Scientist: A loop lysine stands out on our target, a DUF6265 domain-containing protein from Bacteroidota: the starting minibinder surrounds it with leucine, tyrosine and glutamate side chains.

The target is: MILSRHFKSQLLTLACVTLAYTGSYAQQKSSPIAQAKWLIGSWRNQSAKTLDTETWNKLNDSTFLGRSYSLAGTDTVSSEHIRLEQHVGKLYYIPTVKNQNNGKAVTFTLTSVNKKQLVFENPEHDFPQKITYTQITKDSLLAEISGLRKGKLKAIQFPMKRVK

The starting binder is: RARSSLSASAGRLAPAMAALIVYYLFEALGGKPVSLDEIASSPELRRRALEEFVRRITPEEREAFGIDSDEEVRELFEELFQ

Backbone model:
Amino acid sequence: MILSRHFKSQLLTLACVTLAYTGSYAQQKSSPIAQAKWLIGSWRNQSAKTLDTETWNKLNDSTFLGRSYSLAGTDTVSSEHIRLEQHVGKLYYIPTVKNQNNGKAVTFTLTSVNKKQLVFENPEHDFPQKITYTQITKDSLLAEISGLRKGKLKAIQFPMKRVK
Amino acid sequence: RARSSLSASAGRLAPAMAALIVYYLFEALGGKPVSLDEIASSPELRRRALEEFVRRITPEEREAFGIDSDEEVRELFEELFQ
Repeated sequence: MILSRHFKSQLLTLACVTLAYTGSYAQQKSSPIAQAKWLIGSWRNQSAKTLDTETWNKLNDSTFLGRSYSLAGTDTVSSEHIRLEQHVGKLYYIPTVKNQNNGKAVTFTLTSVNKKQLVFENPEHDFPQKITYTQITKDSLLAEISGLRKGKLKAIQFPMKRVK
Repeated sequence: RARSSLSASAGRLAPAMAALIVYYLFEALGGKPVSLDEIASSPELRRRALEEFVRRITPEEREAFGIDSDEEVRELFEELFQ
């Protein structure tokens, strides 16, 4: 588990005795949720039949709020809320279920992150067990859900473009 | 272990599929508006929605949803409304 990441600011002057603060300075570089800030904004996948929309807003330094909804024509058909919560150096992806999950939240934990990709997993979930957000360009992303479904590996992709 | 409905488990798959289901039923009813709640609460409307979804879902849409067969279409449909 990656509770603490103080790797490296290699560029620093480091030879000086007080450069112990170099590690501290490098450690400030990015928290897990800060590496997800490219997700903030509105994203859309328009087809001839439906429009899928996902929006992300920063609530505070440790929480982003996502909303995923789809339209058939002009009517909103379905919507879900998602919380991205950072706690003790870990990042959690938490879809909010209104009244239909028997009072249990489904939580996915960040297991891999880089400048362009976030990977969240819950191996105990029926499907999906993995959720991946990949930034393709500054204005496009690929969201993917994947895992075993009835013994078969499935991967389902949702390409989206940023809305200005 | 945690078990959830399709909408709770997919975050995004359920809205996309639900929208397409509503769209296809809307077309089948001659443009009469229909909501997901109406489909969920009416066994007859739900049956019709499934029939139209299976009939109308394209190969491209099946690929996008990771669907390999009509039986899987039915299974995912049922998970959405459980």

How do they meet?

Colleague: That lysine is K49. The binder's first helix lies across the target's strands, while acidic residues in and near its fifth helix face target R149, K150 and K154. All structures and binding effects here are computed predictions, not measurements. Each design is compared with the reference, the best binder so far.

Scientist: Is the substitution Y24W likely to make the binder stickier?

Colleague: No, it is predicted to be far less sticky. Binder Y24, in helix 1, rests against target K49 and hydrogen-bonds to it. Tryptophan gives no reliable pose, perhaps because it is bulkier and lacks the hydroxyl.

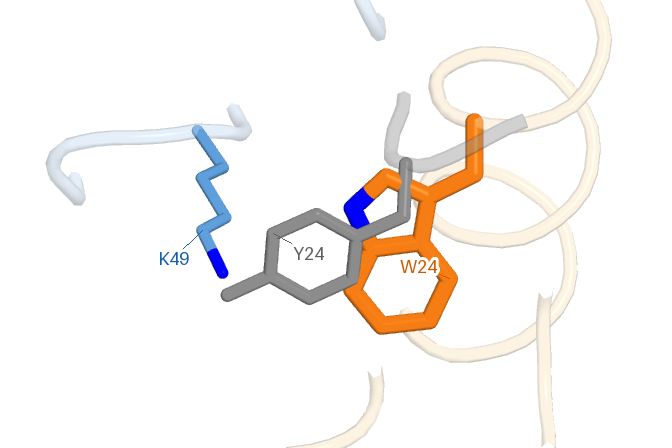
Y24W beside target K49, with the old side chain gray, the new one orange and target residues blue. Each close-up shows one of several predicted models, with close polar atoms joined by dashes; the text goes by what most predictions agree on, which may be fewer bonds.

Scientist: Should the combination S4D, R12K, A19I and L20A be avoided?

Colleague: Yes, predicted binding drops sharply. Binder R12 pairs with target E54 and hydrogen-bonds to Y133. Binder A19 sits against target T50 and V77, L20 against target K49, and S4 grazes target H125. The variant cannot be placed confidently, and no single substitution can be blamed.

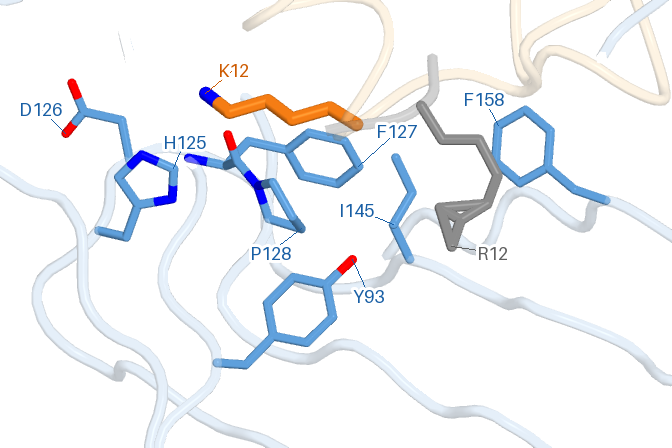
R12K, overlaid on the earlier pose, near target F127, I145 and F158.

Scientist: Does L76Q strengthen or weaken the complex?

Colleague: It greatly weakens the modelled complex. Binder L76, in helix 5, leans on target R149. Glutamine may give up nonpolar contact without offering a complementary charge, though its pose is uncertain.

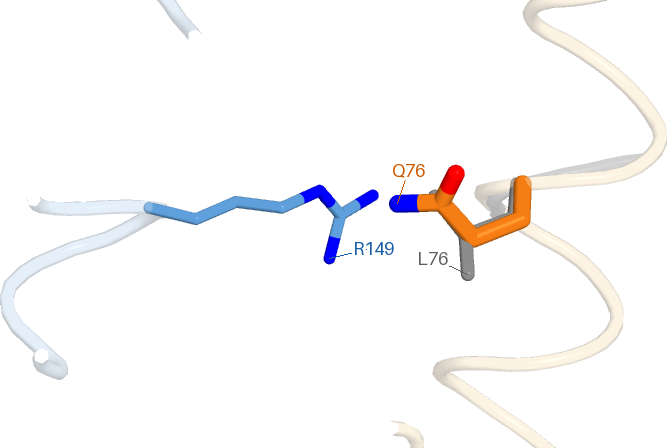
L76Q, overlaid on the earlier pose, near target R149.

Scientist: True or false: F26R strengthens binding.

Colleague: True, predicted binding improves, and this becomes the reference. Binder F26, in helix 1, has no lasting target contact. Arginine forms a salt bridge with target D75 and a hydrogen bond to the backbone of A72, plausibly explaining the gain. The pose also shifts: binder A10 meets target F108 and P128, while binder L13 leaves target I145 and F158.

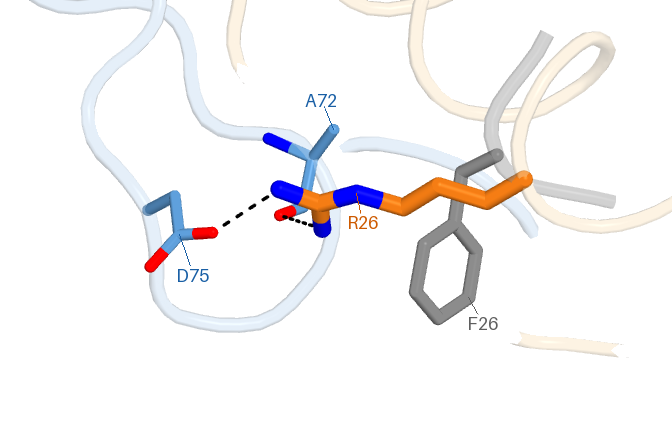
F26R with target A72 and D75.

Scientist: Are S7L, A10Y, A19V and L20W together likely to make it stickier?

Colleague: No, far less sticky by prediction, with no dependable pose. Binder S7 only skims the target, but A10, A19 and L20 already fit against it, at F108, T50 and K49 respectively. Enlarging them together may crowd the interface.

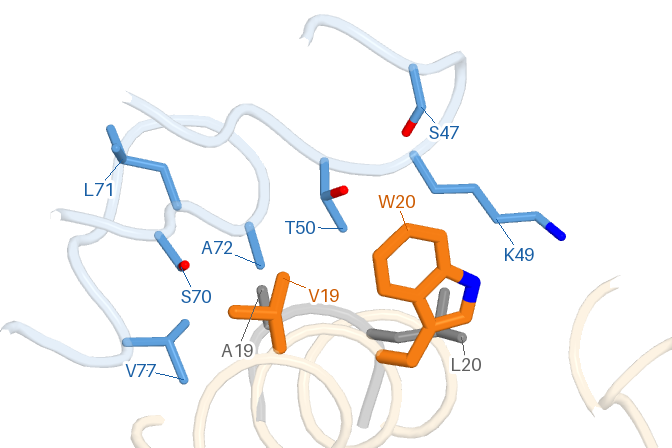
A19V and L20W with target K49, T50, S70 and V77.

Scientist: Should A10I be avoided?

Colleague: Not necessarily; it is predicted to be neutral, and the reference stays. This binder loop residue trades packing against target F108 and P128 for a glancing touch on I145. The contacts don't explain why that costs so little.

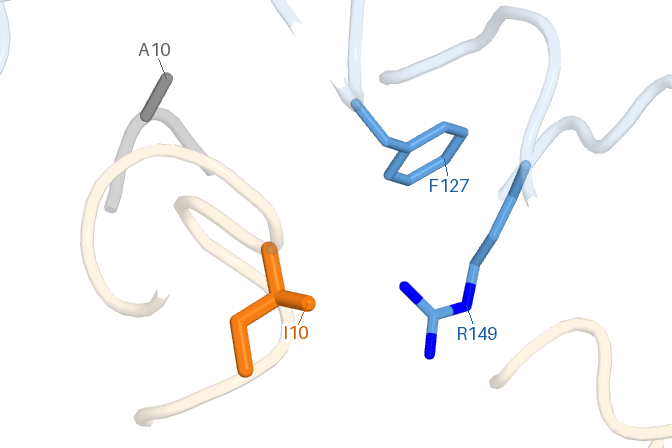
A10I, with the old binder overlaid on the new pose, near target F127 and R149.

Scientist: Does L6F strengthen or weaken the complex?

Colleague: Neither, as modelled, so it isn't kept. Binder L6, in the opening loop, has no consistent partner. Phenylalanine reaches target F127, and binder R12 gains contact with target A143, but the extra packing brings no evident benefit.

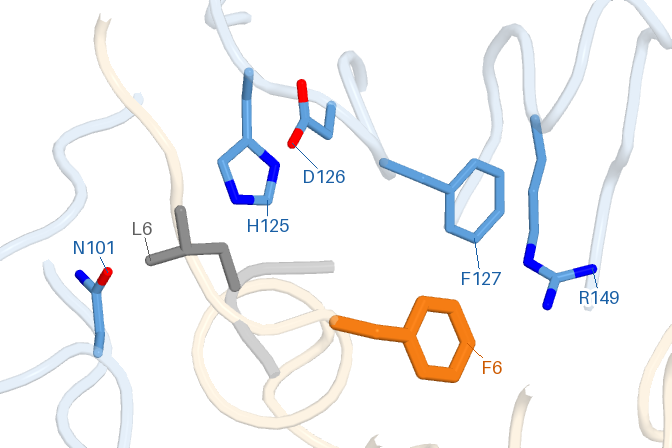
L6F with target H125, D126 and F127.

Scientist: True or false: A14S strengthens binding.

Colleague: False; predicted binding is essentially unchanged, so alanine stays. In helix 1, serine just brushes target E80, where alanine makes no stable contact. The backbones of binder G11 and A16 gain hydrogen bonds to target S68 and S70, possibly only replacing bonds to water.

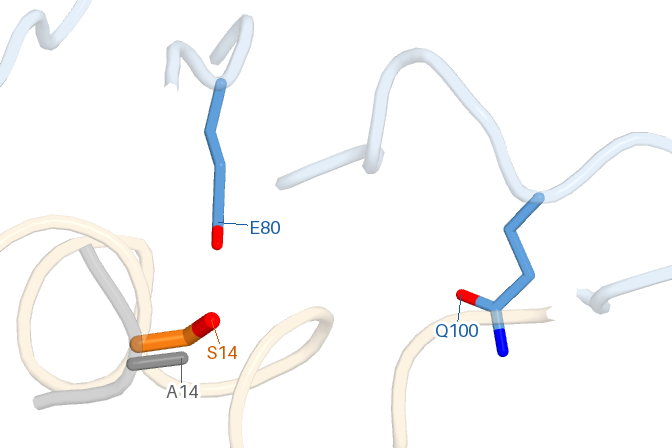
A14S with target E80 and Q100.

Scientist: Is D68W likely to make the binder stickier?

Colleague: No, it is expected to be much less sticky, and its placement is unresolved. Binder D68, in a loop, forms salt bridges with target K152 and K154. A bulky, uncharged ring cannot supply those, which probably explains the loss.

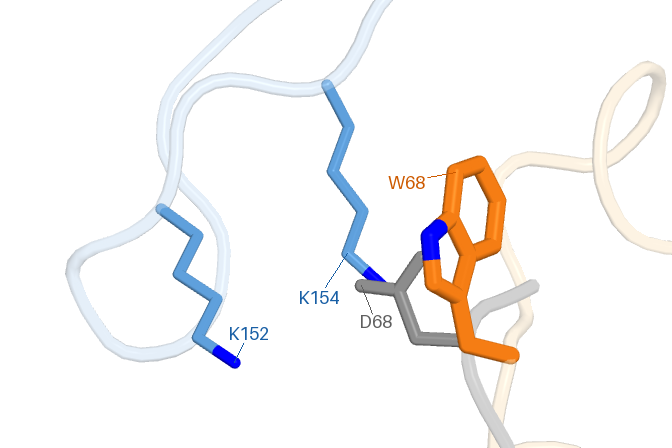
D68W with target K152 and K154.

Scientist: Should R12Y with A18L, G66E and E72Y be avoided?

Colleague: Yes, computed binding falls steeply, leaving no trustworthy pose. The tyrosines remove the charges that pair with target E54 and K154. Binder G66 bonds to K154 through its backbone, which glutamate might distort, while binder A18 hardly reaches target V77. Their effects can't be separated.

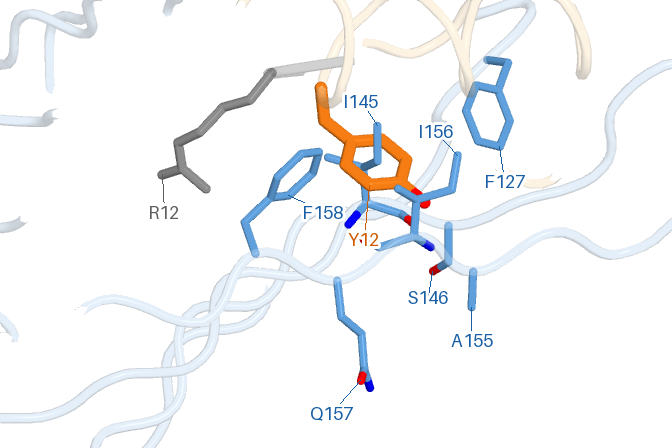
R12Y, overlaid on the earlier pose, near target I145, I156 and F158.

Scientist: Does R26Y strengthen or weaken the complex?

Colleague: It weakens the predicted complex. Tyrosine loses arginine's bonds to target D75 and A72, and binder A10 leaves target F108 and P128. Like the original phenylalanine, it finds no steady partner, suggesting that this position benefits from positive charge and reach.

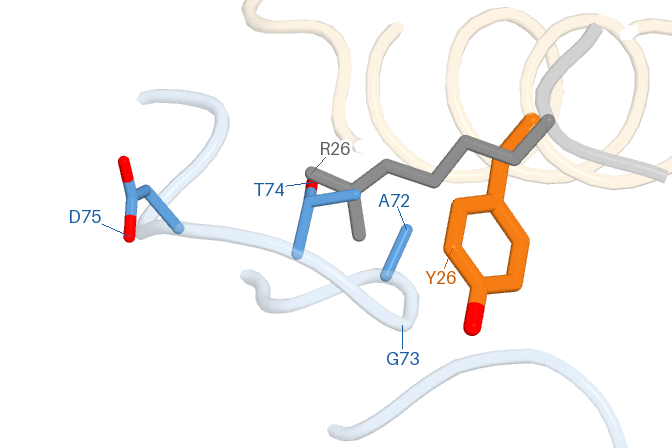
R26Y with target A72, G73, T74 and D75.

Scientist: True or false: E72I strengthens binding.

Colleague: False; predicted binding gets much weaker, with no convincing pose. Binder E72, in helix 5, forms a salt bridge with target K154. Isoleucine cannot, so this lone substitution suggests that the acid matters.

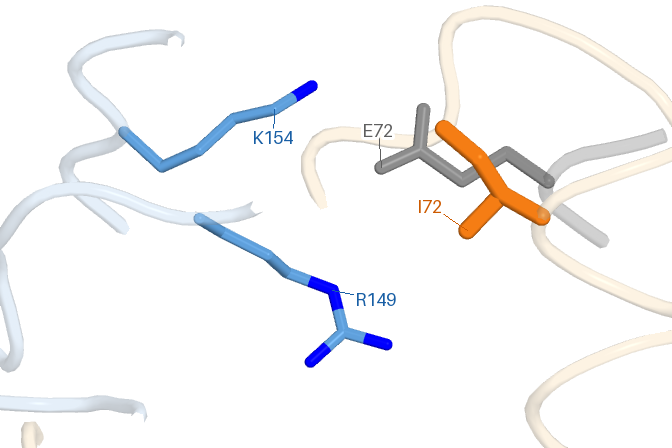
E72I, overlaid on the earlier pose, near target R149 and K154.

Scientist: Is P15N likely to make the binder stickier?

Colleague: Yes, it is predicted to be stickier, and joins F26R in the reference. In helix 1, proline simply rests on target S78. Asparagine hydrogen-bonds to that serine, a plausible source of the gain, and also touches target S79. Binder S9 gains a hydrogen bond to target H125, while binder A10 loses target F108 and P128.

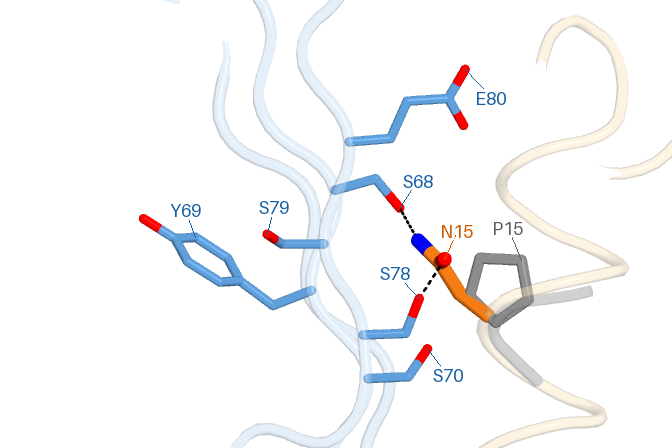
P15N with target S70, S78 and S79.

Scientist: Should the set S7D, R12M, F65L and L76D be avoided?

Colleague: No, it boosts predicted binding, and all four enter the reference. Binder D7 hydrogen-bonds to target H125, whereas serine only grazes target E80. Binder M12 gives up arginine's bonds to target E54 and Y133 but nestles against nonpolar A143 and F158. Binder D76 replaces packing on target R149 with a salt bridge, which glutamine could not form. Binder position 65 skims target I156 either way, and binder E72 additionally pairs with target K152. No substitution earns the credit alone.

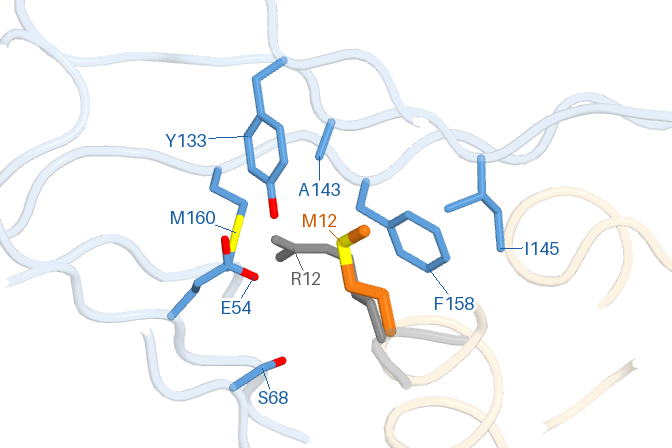
R12M with target E54, Y133, A143 and F158.

Scientist: Do V22Y, Y24F, R26H and G66E strengthen or weaken the complex?

Colleague: They weaken it severely in the prediction, and no clear pose emerges. Y24F removes the hydroxyl that bonds to target K49, and R26H probably forfeits the salt bridge to target D75. V22Y may crowd target A72 and V77, while G66E may disturb the backbone bond to target K154. Any could contribute.

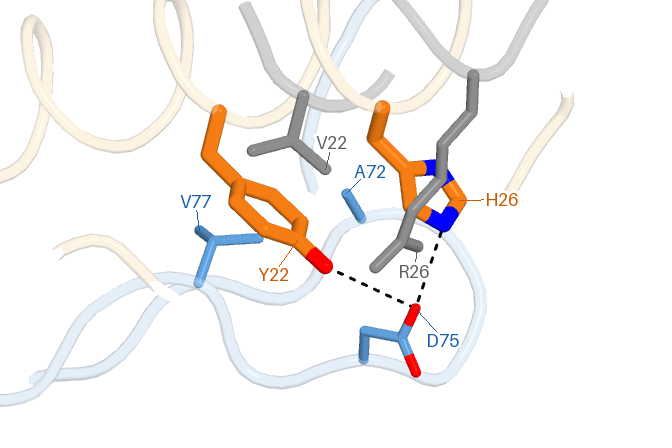
R26H and V22Y with target A72, D75 and V77.

Scientist: True or false: D7S, A8S, L13V and Y23L together strengthen binding.

Colleague: False; modelled binding is far weaker. Binder position 7 swaps its hydrogen bond to target H125 for contact with V106. Position 8 keeps target P95 but exchanges T96 and V97 for E80. Binder V13 retains target I145 and I156 and adds F158, and binder L23 still meets target K49. Elsewhere, binder L20 gains target T50 and binder V22 loses target A72. The loop changes may matter, but these contacts don't fully explain so large a drop.

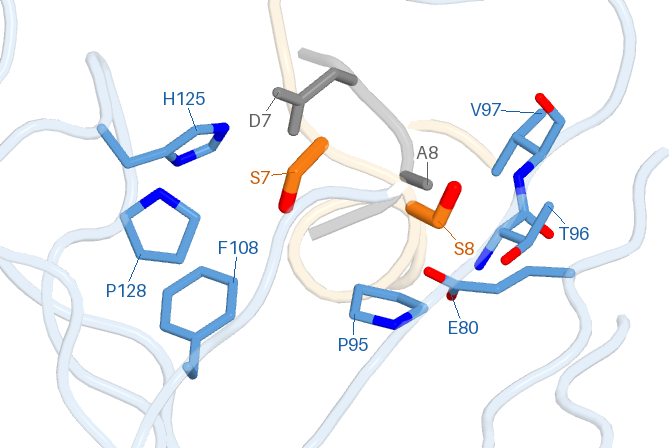
A8S and D7S with target E80, P95, V97 and H125.

Scientist: Is N15T likely to make the binder stickier?

Colleague: No, it is predicted to be less sticky. Threonine still touches target S78 but loses the hydrogen bond, although binder D68 gains a salt bridge to target K152. Proline also lacks that bond, so asparagine's longer polar side chain seems the better fit.

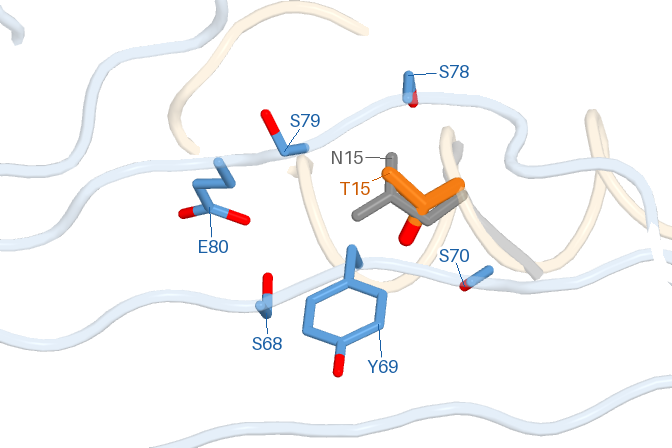
N15T with target S70, S78 and S79.

Scientist: Which design comes out best overall?

Colleague: The one carrying S7D, R12M, P15N, F26R, F65L and L76D. It is predicted to bind far better than the start, with a confidently modelled interface.

Its sequence is: RARSSLDASAGMLANAMAALIVYYLREALGGKPVSLDEIASSPELRRRALEEFVRRITPEEREALGIDSDEEVREDFEELFQ

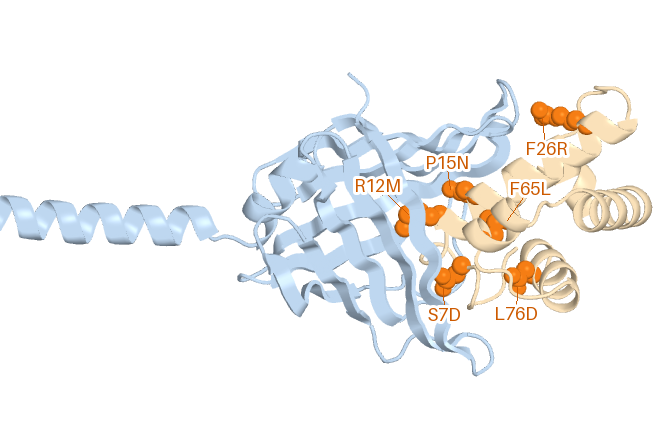
The whole final complex, with the target pale blue, the binder pale orange and side chains that differ from the start as orange spheres.

Scientist: So what does this target want from a binder?

Colleague: The predictions favor acids facing target R149, K150, K152 and K154. Binder D68 and E72 have the clearest support, with E75, D76 and E79 extending the patch. Along helix 1, they favor asparagine at 15 for target S78, arginine at 26 for target D75, and tyrosine at 24 for target K49, which binder L20, Y23 and E61 also surround.

The favored design also sets nonpolar M12 and L13 against target A143, I145, I156 and F158, keeps A19 and V22 compact, and offers D7 to target H125, though these positions are varied only in combinations. The predictions argue against replacing the acids at binder 68 or 72 with hydrophobic residues, against tryptophan at 24, aromatics at 26 or glutamine at 76, and against enlarging several packed side chains at once.